# Nanobody mutations at a helical face of an arthropod nuclear receptor domain

The site poses a problem of mixed chemistry: its helices place nonpolar side chains among acidic and basic ones, so a binder must cover oily patches without stranding nearby charges. The target is an arthropod NR LBD (nuclear receptor ligand-binding domain) protein, and the binder is a 120-residue nanobody.

Target sequence: MKLLQHSWSDKLVLDHLHHRIHNGLPDETQLNNGQVFNLLSLGLLGVPQLADYFNELQNKLQDLKFDMGDYVCMKFLILLNPDVRGIVNRKTVSDGHDNVQAAMLDYTLTCYPSVTEKFRRLVIILPEIHAMAARGEEHLYTKHVAGSAPTQTLLMEMLHAKRKV

Starting nanobody: EVQLAESGGGLVEPGGSLRLSCAASGRINSDYLMGWGRQAPGKQRELVATIFPSGKTYYVDSVKGRFTISRDNAKNTVYLQMNSLKPEDTAVYYCNALAVSIRRPPDDSWGQGTQVTVSS

The two are predicted to dock like this:
Amino acid sequence: MKLLQHSWSDKLVLDHLHHRIHNGLPDETQLNNGQVFNLLSLGLLGVPQLADYFNELQNKLQDLKFDMGDYVCMKFLILLNPDVRGIVNRKTVSDGHDNVQAAMLDYTLTCYPSVTEKFRRLVIILPEIHAMAARGEEHLYTKHVAGSAPTQTLLMEMLHAKRKV
Amino acid sequence: EVQLAESGGGLVEPGGSLRLSCAASGRINSDYLMGWGRQAPGKQRELVATIFPSGKTYYVDSVKGRFTISRDNAKNTVYLQMNSLKPEDTAVYYCNALAVSIRRPPDDSWGQGTQVTVSS
């Protein structure tokens, strides 16, 4: 599906953020500056400097009391991206995107009335997630072209497919 | 960035009606989630109503059945019809335009507001 090809890395960043926030389990290497790497984030993104940006996003989500309901809604917003080129039924995708937004708006107002403007503040994090995912993809592709990523992985196959479009 | 101009506020008696308008610069139809928020003195701004690009609407419980949000894409204008107004509806009403785009920075614009006062 073309939607998955275009959003898989965004989804992986969100999945990882959700895991870090709600499981709290270190799977990490400590840096000299005292920061803790999540090894899964490093493996997927391959860029240690993105660890600071990842922590910033994690902190923003924690401040907003990001939960499972938010996570599910935001995952669907990422997947139902009406801006993807070559979508056969763009109106159906756009209508689905609107329905998820409405559901998320209702959910955040009902369950988190004390978090001022939670819906809007969560939604403006989505482009930050995308920016992080794009930087990670660029890094992985650069490593592949330089011969530093010899592994024949599903991730590299998806990177090549995404760049063909 | 979309710029928004509200109009239609005023003084009205309880039970009365007002129609607010929000004129937008630039195109808002297919890219923007439009809405109205309000802020009473000493309170936080709260959502009132939202209209999605598809035409789907959302209302907070306190205004359901009394307020109607609508949009005219040809005129780049969003309306809030407020009926059966109560003193509790007294506030500055703000129009909001939110472009949700994963691939670029969000455009989250608010107008300057229009005062609505419901009083005997």

All structures and binding effects described here are predicted by computation, not measured experimentally. Numbering runs sequentially along each chain rather than following an antibody scheme. Mutations are always in the binder, and each design is compared with the parent sequence, the best one so far.

## Serine 54 to arginine and arginine 103 to tyrosine

In CDR2, Ser54 hydrogen-bonds to the target's Asp98, while Arg103 in CDR3 only grazes target His6, Asn81, Val84 and His130. The double mutant is expected to be a stronger binder and becomes the parent sequence. Arg54 keeps a backbone hydrogen bond to Asp98 and adds a hydrogen bond to target Ser94. Tyr103 hydrogen-bonds to Asn81 and lies against target Asp83 and His130. An aromatic ring with a hydroxyl may suit this partly polar patch, but neither mutation can be credited alone.

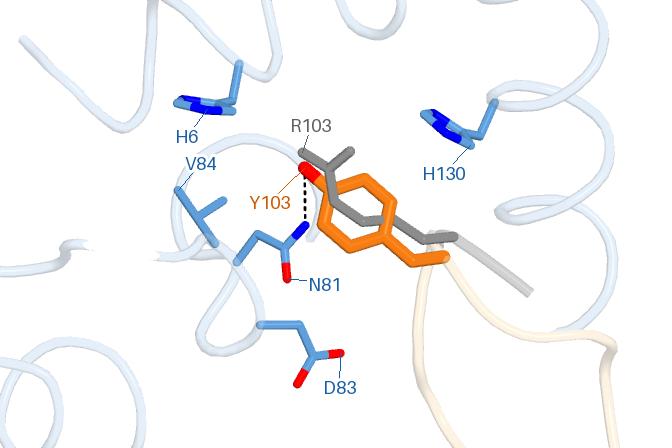
Arginine 103 to tyrosine near target Asn81, Asp83 and His130, with the old side chain gray, the new one orange and target residues blue. The close-ups each come from a single predicted structure, whose polar contacts are dashed; the text counts only contacts that most of the models share.

## Proline 106 to valine

Pro106 in CDR3 rests on the target's Ile124 and Pro127. With valine, the design is expected to bind about as well, and the parent sequence stays. Valine covers the same residues, suggesting that either compact nonpolar side chain serves.

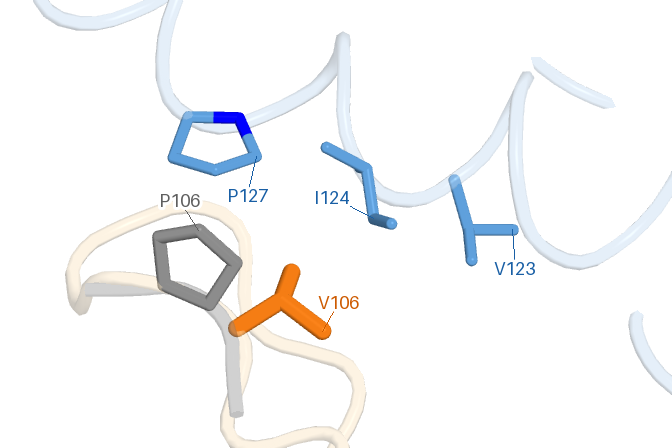
Proline 106 to valine beside target Val123, Ile124 and Pro127.

## Tyrosine 103 to threonine

Tyr103 contacts target Asn81, Asp83 and His130, hydrogen-bonding to the first. Predicted binding is essentially unchanged, and tyrosine is retained. Threonine reaches only His130, so the ring's additional contacts appear dispensable.

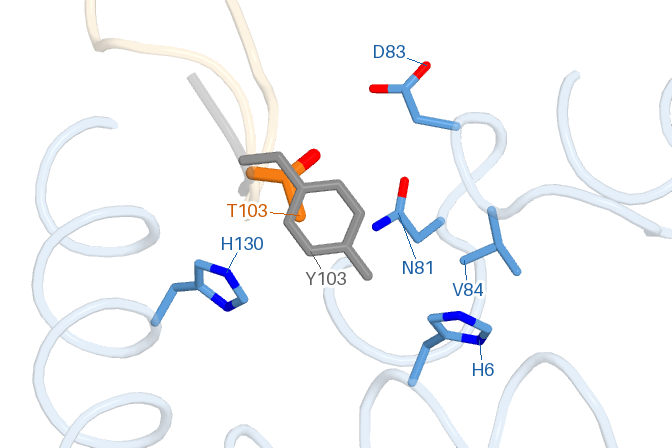
Tyrosine 103 to threonine near target Asn81, Asp83 and His130.

## Alanine 99 to leucine

Ala99 in CDR3 has no persistent contact with the target. A stronger binder is expected from this mutation, which is carried forward. Leucine merely brushes target Val123, but the binder's Leu98 gains contact with target Phe119, and its Val100 with target His97. The benefit may be indirect, with the larger side chain settling the loop.

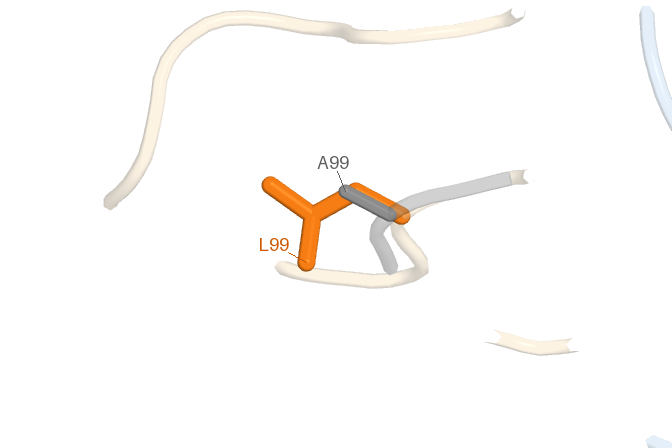
Alanine 99 to leucine, with no target residue near enough to be drawn.

## Threonine 50 to leucine and aspartate 108 to glycine

Thr50 in CDR2 touches target Leu105, and Asp108 in CDR3 forms a salt bridge with target Arg120. The pair leaves expected binding much the same and is not kept. Leu50 still meets Leu105, whereas Gly108 loses the bridge, and neighboring CDR2 residues gain contacts with target Asp98. Gains and losses may cancel, or both may be minor.

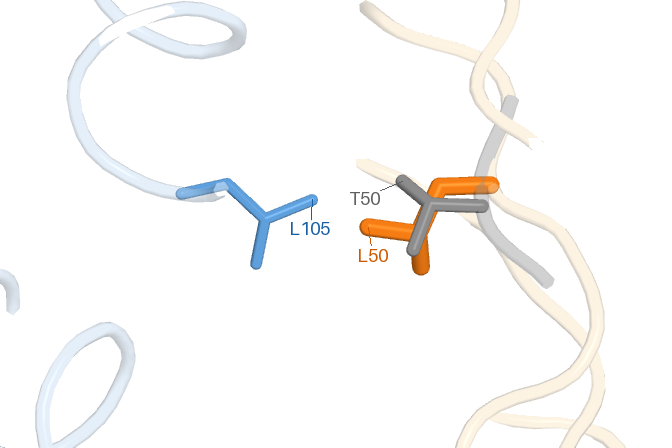
Threonine 50 to leucine beside target Leu105.

## Serine 101 to valine and tyrosine 103 to lysine

In CDR3, Ser101 hydrogen-bonds to target Asp83, and Tyr103 lies against Asp83 and target His130. This design is expected to be neither a stronger nor a weaker binder, so the parent sequence stands. Valine cannot make the side-chain hydrogen bond, and lysine keeps only the His130 contact. The polar contacts with Asp83 seem not to be essential.

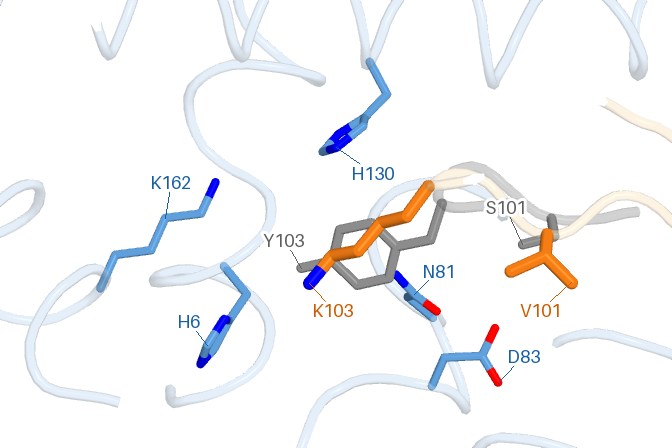
Serine 101 to valine and tyrosine 103 to lysine near target Asn81, Asp83 and His130.

## Proline 53 to isoleucine

Pro53 in CDR2 lightly touches target Asp98 and Gln101. No real change in binding is predicted, and proline stays. Isoleucine only skims Asp98, probably finding little nonpolar surface to cover.

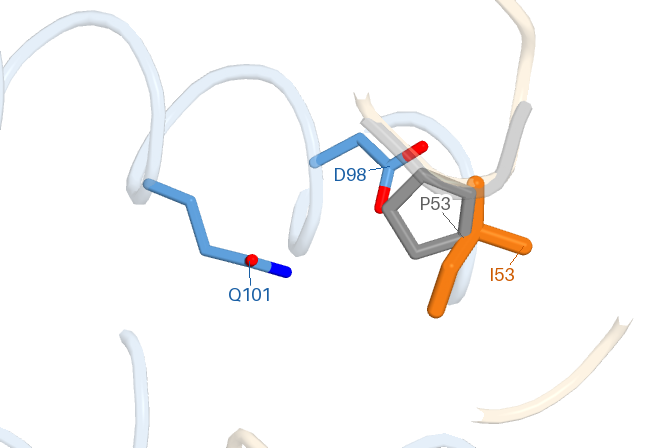
Proline 53 to isoleucine near target Asp98 and Gln101.

## Isoleucine 102 to valine

Ile102 in CDR3 sits against target Asn81 and Leu126. The valine design is expected to be a stronger binder and replaces the parent sequence. Val102 contacts target Ile78 and His130 instead, while binder Tyr103 gains target Val84 and binder Arg104 forms a salt bridge with target Asp83. Removing one methylene group may let the loop seat more closely while staying nonpolar.

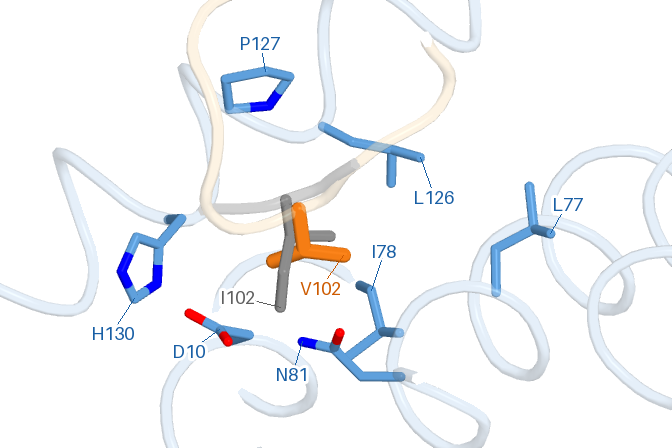
Isoleucine 102 to valine among target Ile78, Asn81, Leu126 and His130.

## Alanine 97 to leucine

Ala97, early in CDR3, makes only slight contact with target Arg120. Expected binding holds level, and the mutation is dropped. Leu97 hydrogen-bonds to Arg120 through its backbone, so the added bulk seems to offer the target little. Binder Asp31 also approaches the like-charged target Asp83.

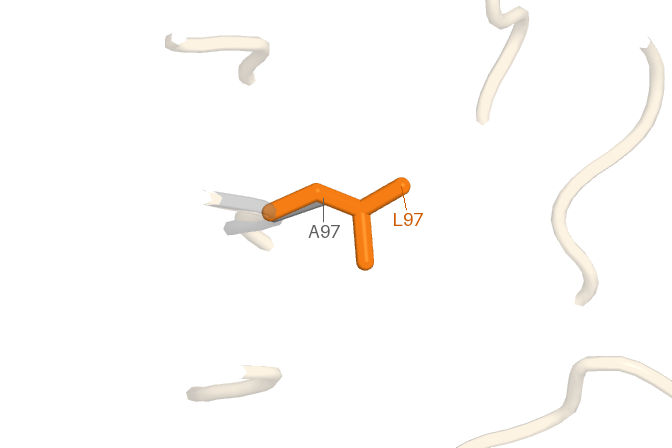
Alanine 97 to leucine, with no target residue within drawing range.

## Leucine 33 to tyrosine and tyrosine 58 to phenylalanine

Leu33 in CDR1 touches target Phe119. Tyr58 in CDR2 covers target Leu105, Asp106 and Leu109 and hydrogen-bonds to Asp106. The design is expected to be a comparable binder and is not adopted. Both new rings preserve the packing, but the hydrogen bond disappears, as does a salt bridge from binder Arg45 to target Glu117. At position 58, the ring may matter more than its hydroxyl.

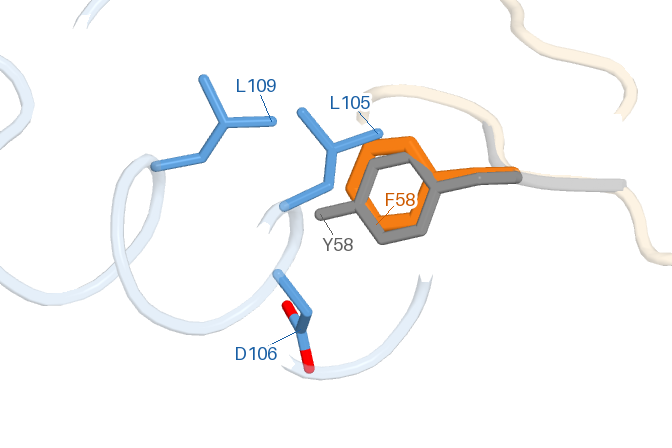
Tyrosine 58 to phenylalanine against target Leu105, Asp106 and Leu109.

## Arginine 54 to lysine

In the current parent sequence, Arg54 touches target Ser94 and Asp98 and forms a salt bridge with target Asp95, close to the like-charged target Lys91. Lysine is expected to bind similarly, so arginine remains. The bridge and the proximity to Lys91 both vanish, perhaps offsetting each other, while the backbone hydrogen bond to Asp98 survives.

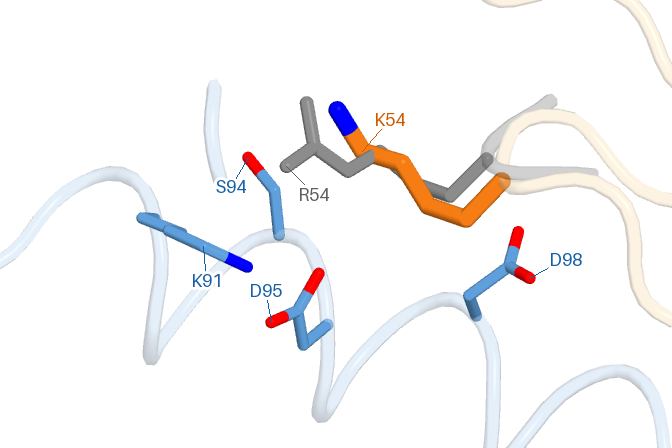
Arginine 54 to lysine near target Lys91, Ser94, Asp95 and Asp98.

## Arginine 54 to serine

This reversion removes the side chain that pairs with target Asp95 and touches Ser94. It makes no appreciable difference to predicted binding and is not kept. Serine hydrogen-bonds to target Asp98 through both side chain and backbone. Arginine therefore appears unnecessary in this background.

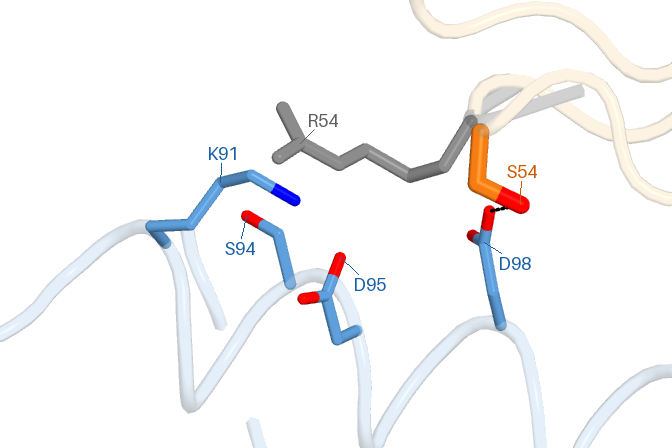
Arginine 54 to serine near target Ser94, Asp95 and Asp98.

## Lysine 56 to isoleucine and proline 106 to valine

Lys56 in CDR2 hydrogen-bonds to target Asn99 and touches Ala102, while Pro106 covers target Ile124 and Pro127. An equivalent binder is expected, leaving the parent sequence in place. Ile56 lies against target Asp98, Asn99 and Ala102, and Val106 keeps only Ile124. Added packing may compensate for the lost hydrogen bond.

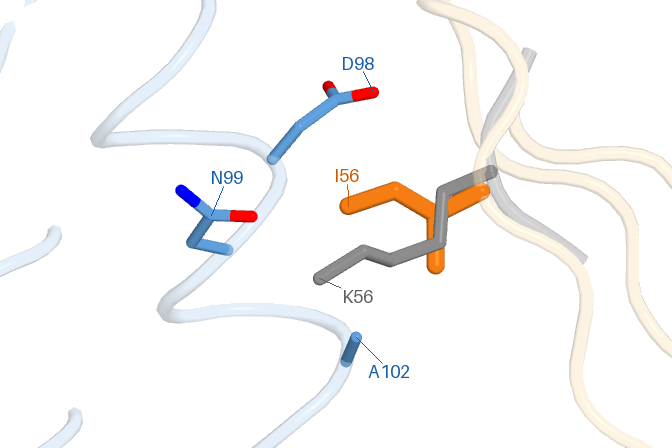
Lysine 56 to isoleucine beside target Asp98, Asn99 and Ala102.

## Arginine 54 to leucine

Arg54 offers a positive charge between the target's Asp95 and Lys91. With leucine, expected binding is about the same, and arginine is retained. Leucine touches target Asp95 and Asp98 and keeps the backbone hydrogen bond to Asp98. Every residue tried here shares that bond, which may explain the tolerance.

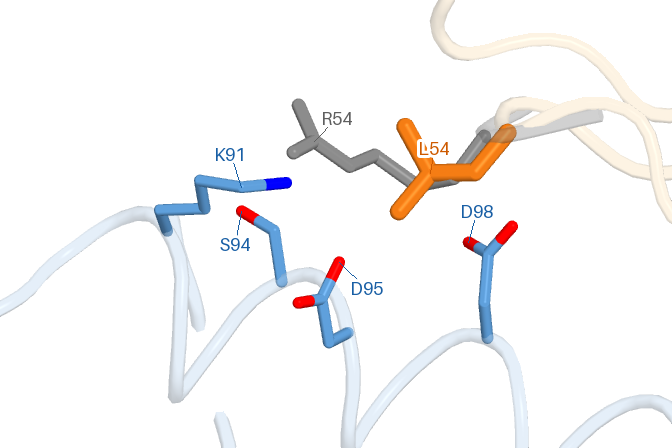
Arginine 54 to leucine near target Lys91, Asp95 and Asp98.

## Proline 106 to valine alongside Leu99 and Val102

Pro106 still rests on target Ile124 and Pro127 in the updated loop. The mutation is predicted to be neutral for binding and is set aside. Valine keeps both contacts, again suggesting that the proline ring is not required.

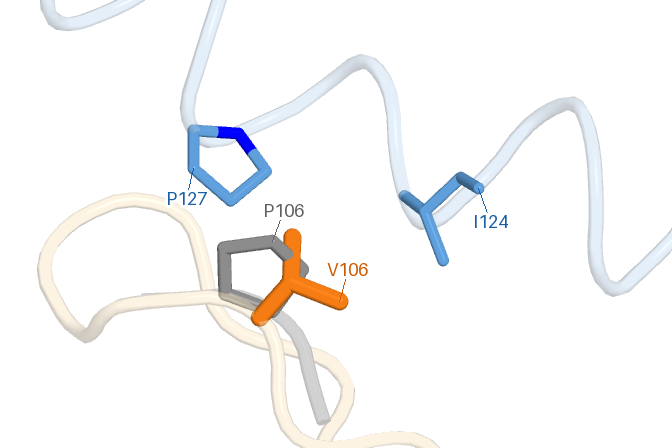
Proline 106 to valine beside target Ile124 and Pro127.

## Leucine 98 to tryptophan

Leu98 in CDR3 nestles against target Phe119, Arg120 and Val123. This design is expected to be a much weaker binder and is rejected. Tryptophan touches the same residues, but other binder contacts break: Leu33 with target Phe119, and framework Gln44 and Arg45 with target Thr116 and Glu117. The indole is probably too large, pushing this side of the nanobody away despite some new contacts elsewhere.

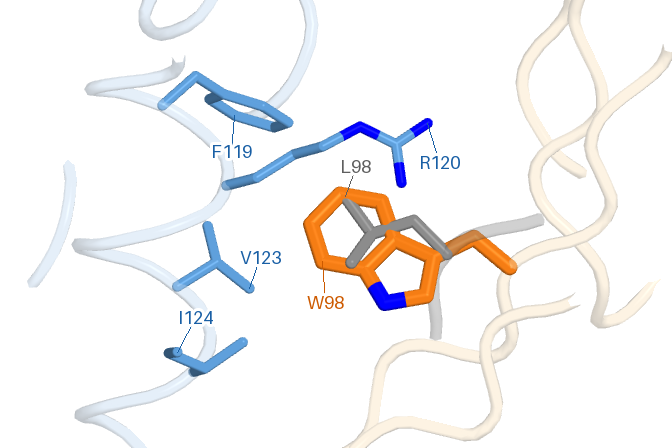
Leucine 98 to tryptophan against target Phe119, Arg120, Val123 and Ile124.

## Methionine 34 to leucine and lysine 56 to isoleucine

Met34 in CDR1 makes no lasting target contact, while Lys56 meets target Asn99 and Ala102. The design is expected to match the parent sequence in binding and is not taken forward. Leu34 also stays clear of the target, and Ile56 trades the hydrogen bond for packing on target Asp98 and Asn99. Position 56 seems not to need a charge.

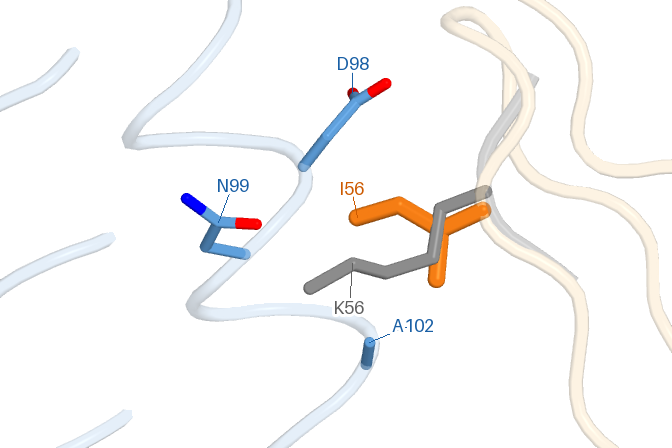
Lysine 56 to isoleucine near target Asp98, Asn99 and Ala102.

## The resulting nanobody

The best design combines serine 54 to arginine, alanine 99 to leucine, isoleucine 102 to valine and arginine 103 to tyrosine. It is expected to be a much stronger binder than the starting nanobody, and its interface is modelled with confidence.

Final sequence: EVQLAESGGGLVEPGGSLRLSCAASGRINSDYLMGWGRQAPGKQRELVATIFPRGKTYYVDSVKGRFTISRDNAKNTVYLQMNSLKPEDTAVYYCNALLVSVYRPPDDSWGQGTQVTVSS

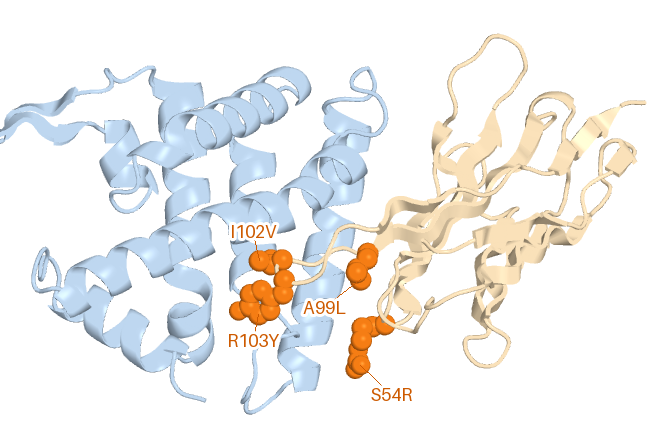
The whole final complex, with the target pale blue, the binder pale orange and side chains that differ from the start as orange spheres.

## What the target asks of a binder

The predictions favor closely fitted nonpolar side chains in CDR3: leucine at 98 against target Phe119, Arg120 and Val123, valine at 102 against target Ile78 and His130, and leucine at 99, apparently as loop support. Proline or valine at 106 covers target Ile124. In CDR2, Phe52 and an aromatic ring at 58 cover the helix around target Leu105, while the backbone at 54 bonds to target Asp98.

Positions 54, 56 and 103 accept varied side chains, and several hydrogen bonds and salt bridges can be lost without a predicted penalty. Since reverting position 54 is neutral, the first gain may reflect replacing Arg103, although that mutation is never tested alone. The clearest thing to avoid is tryptophan, and probably similar bulk, at position 98.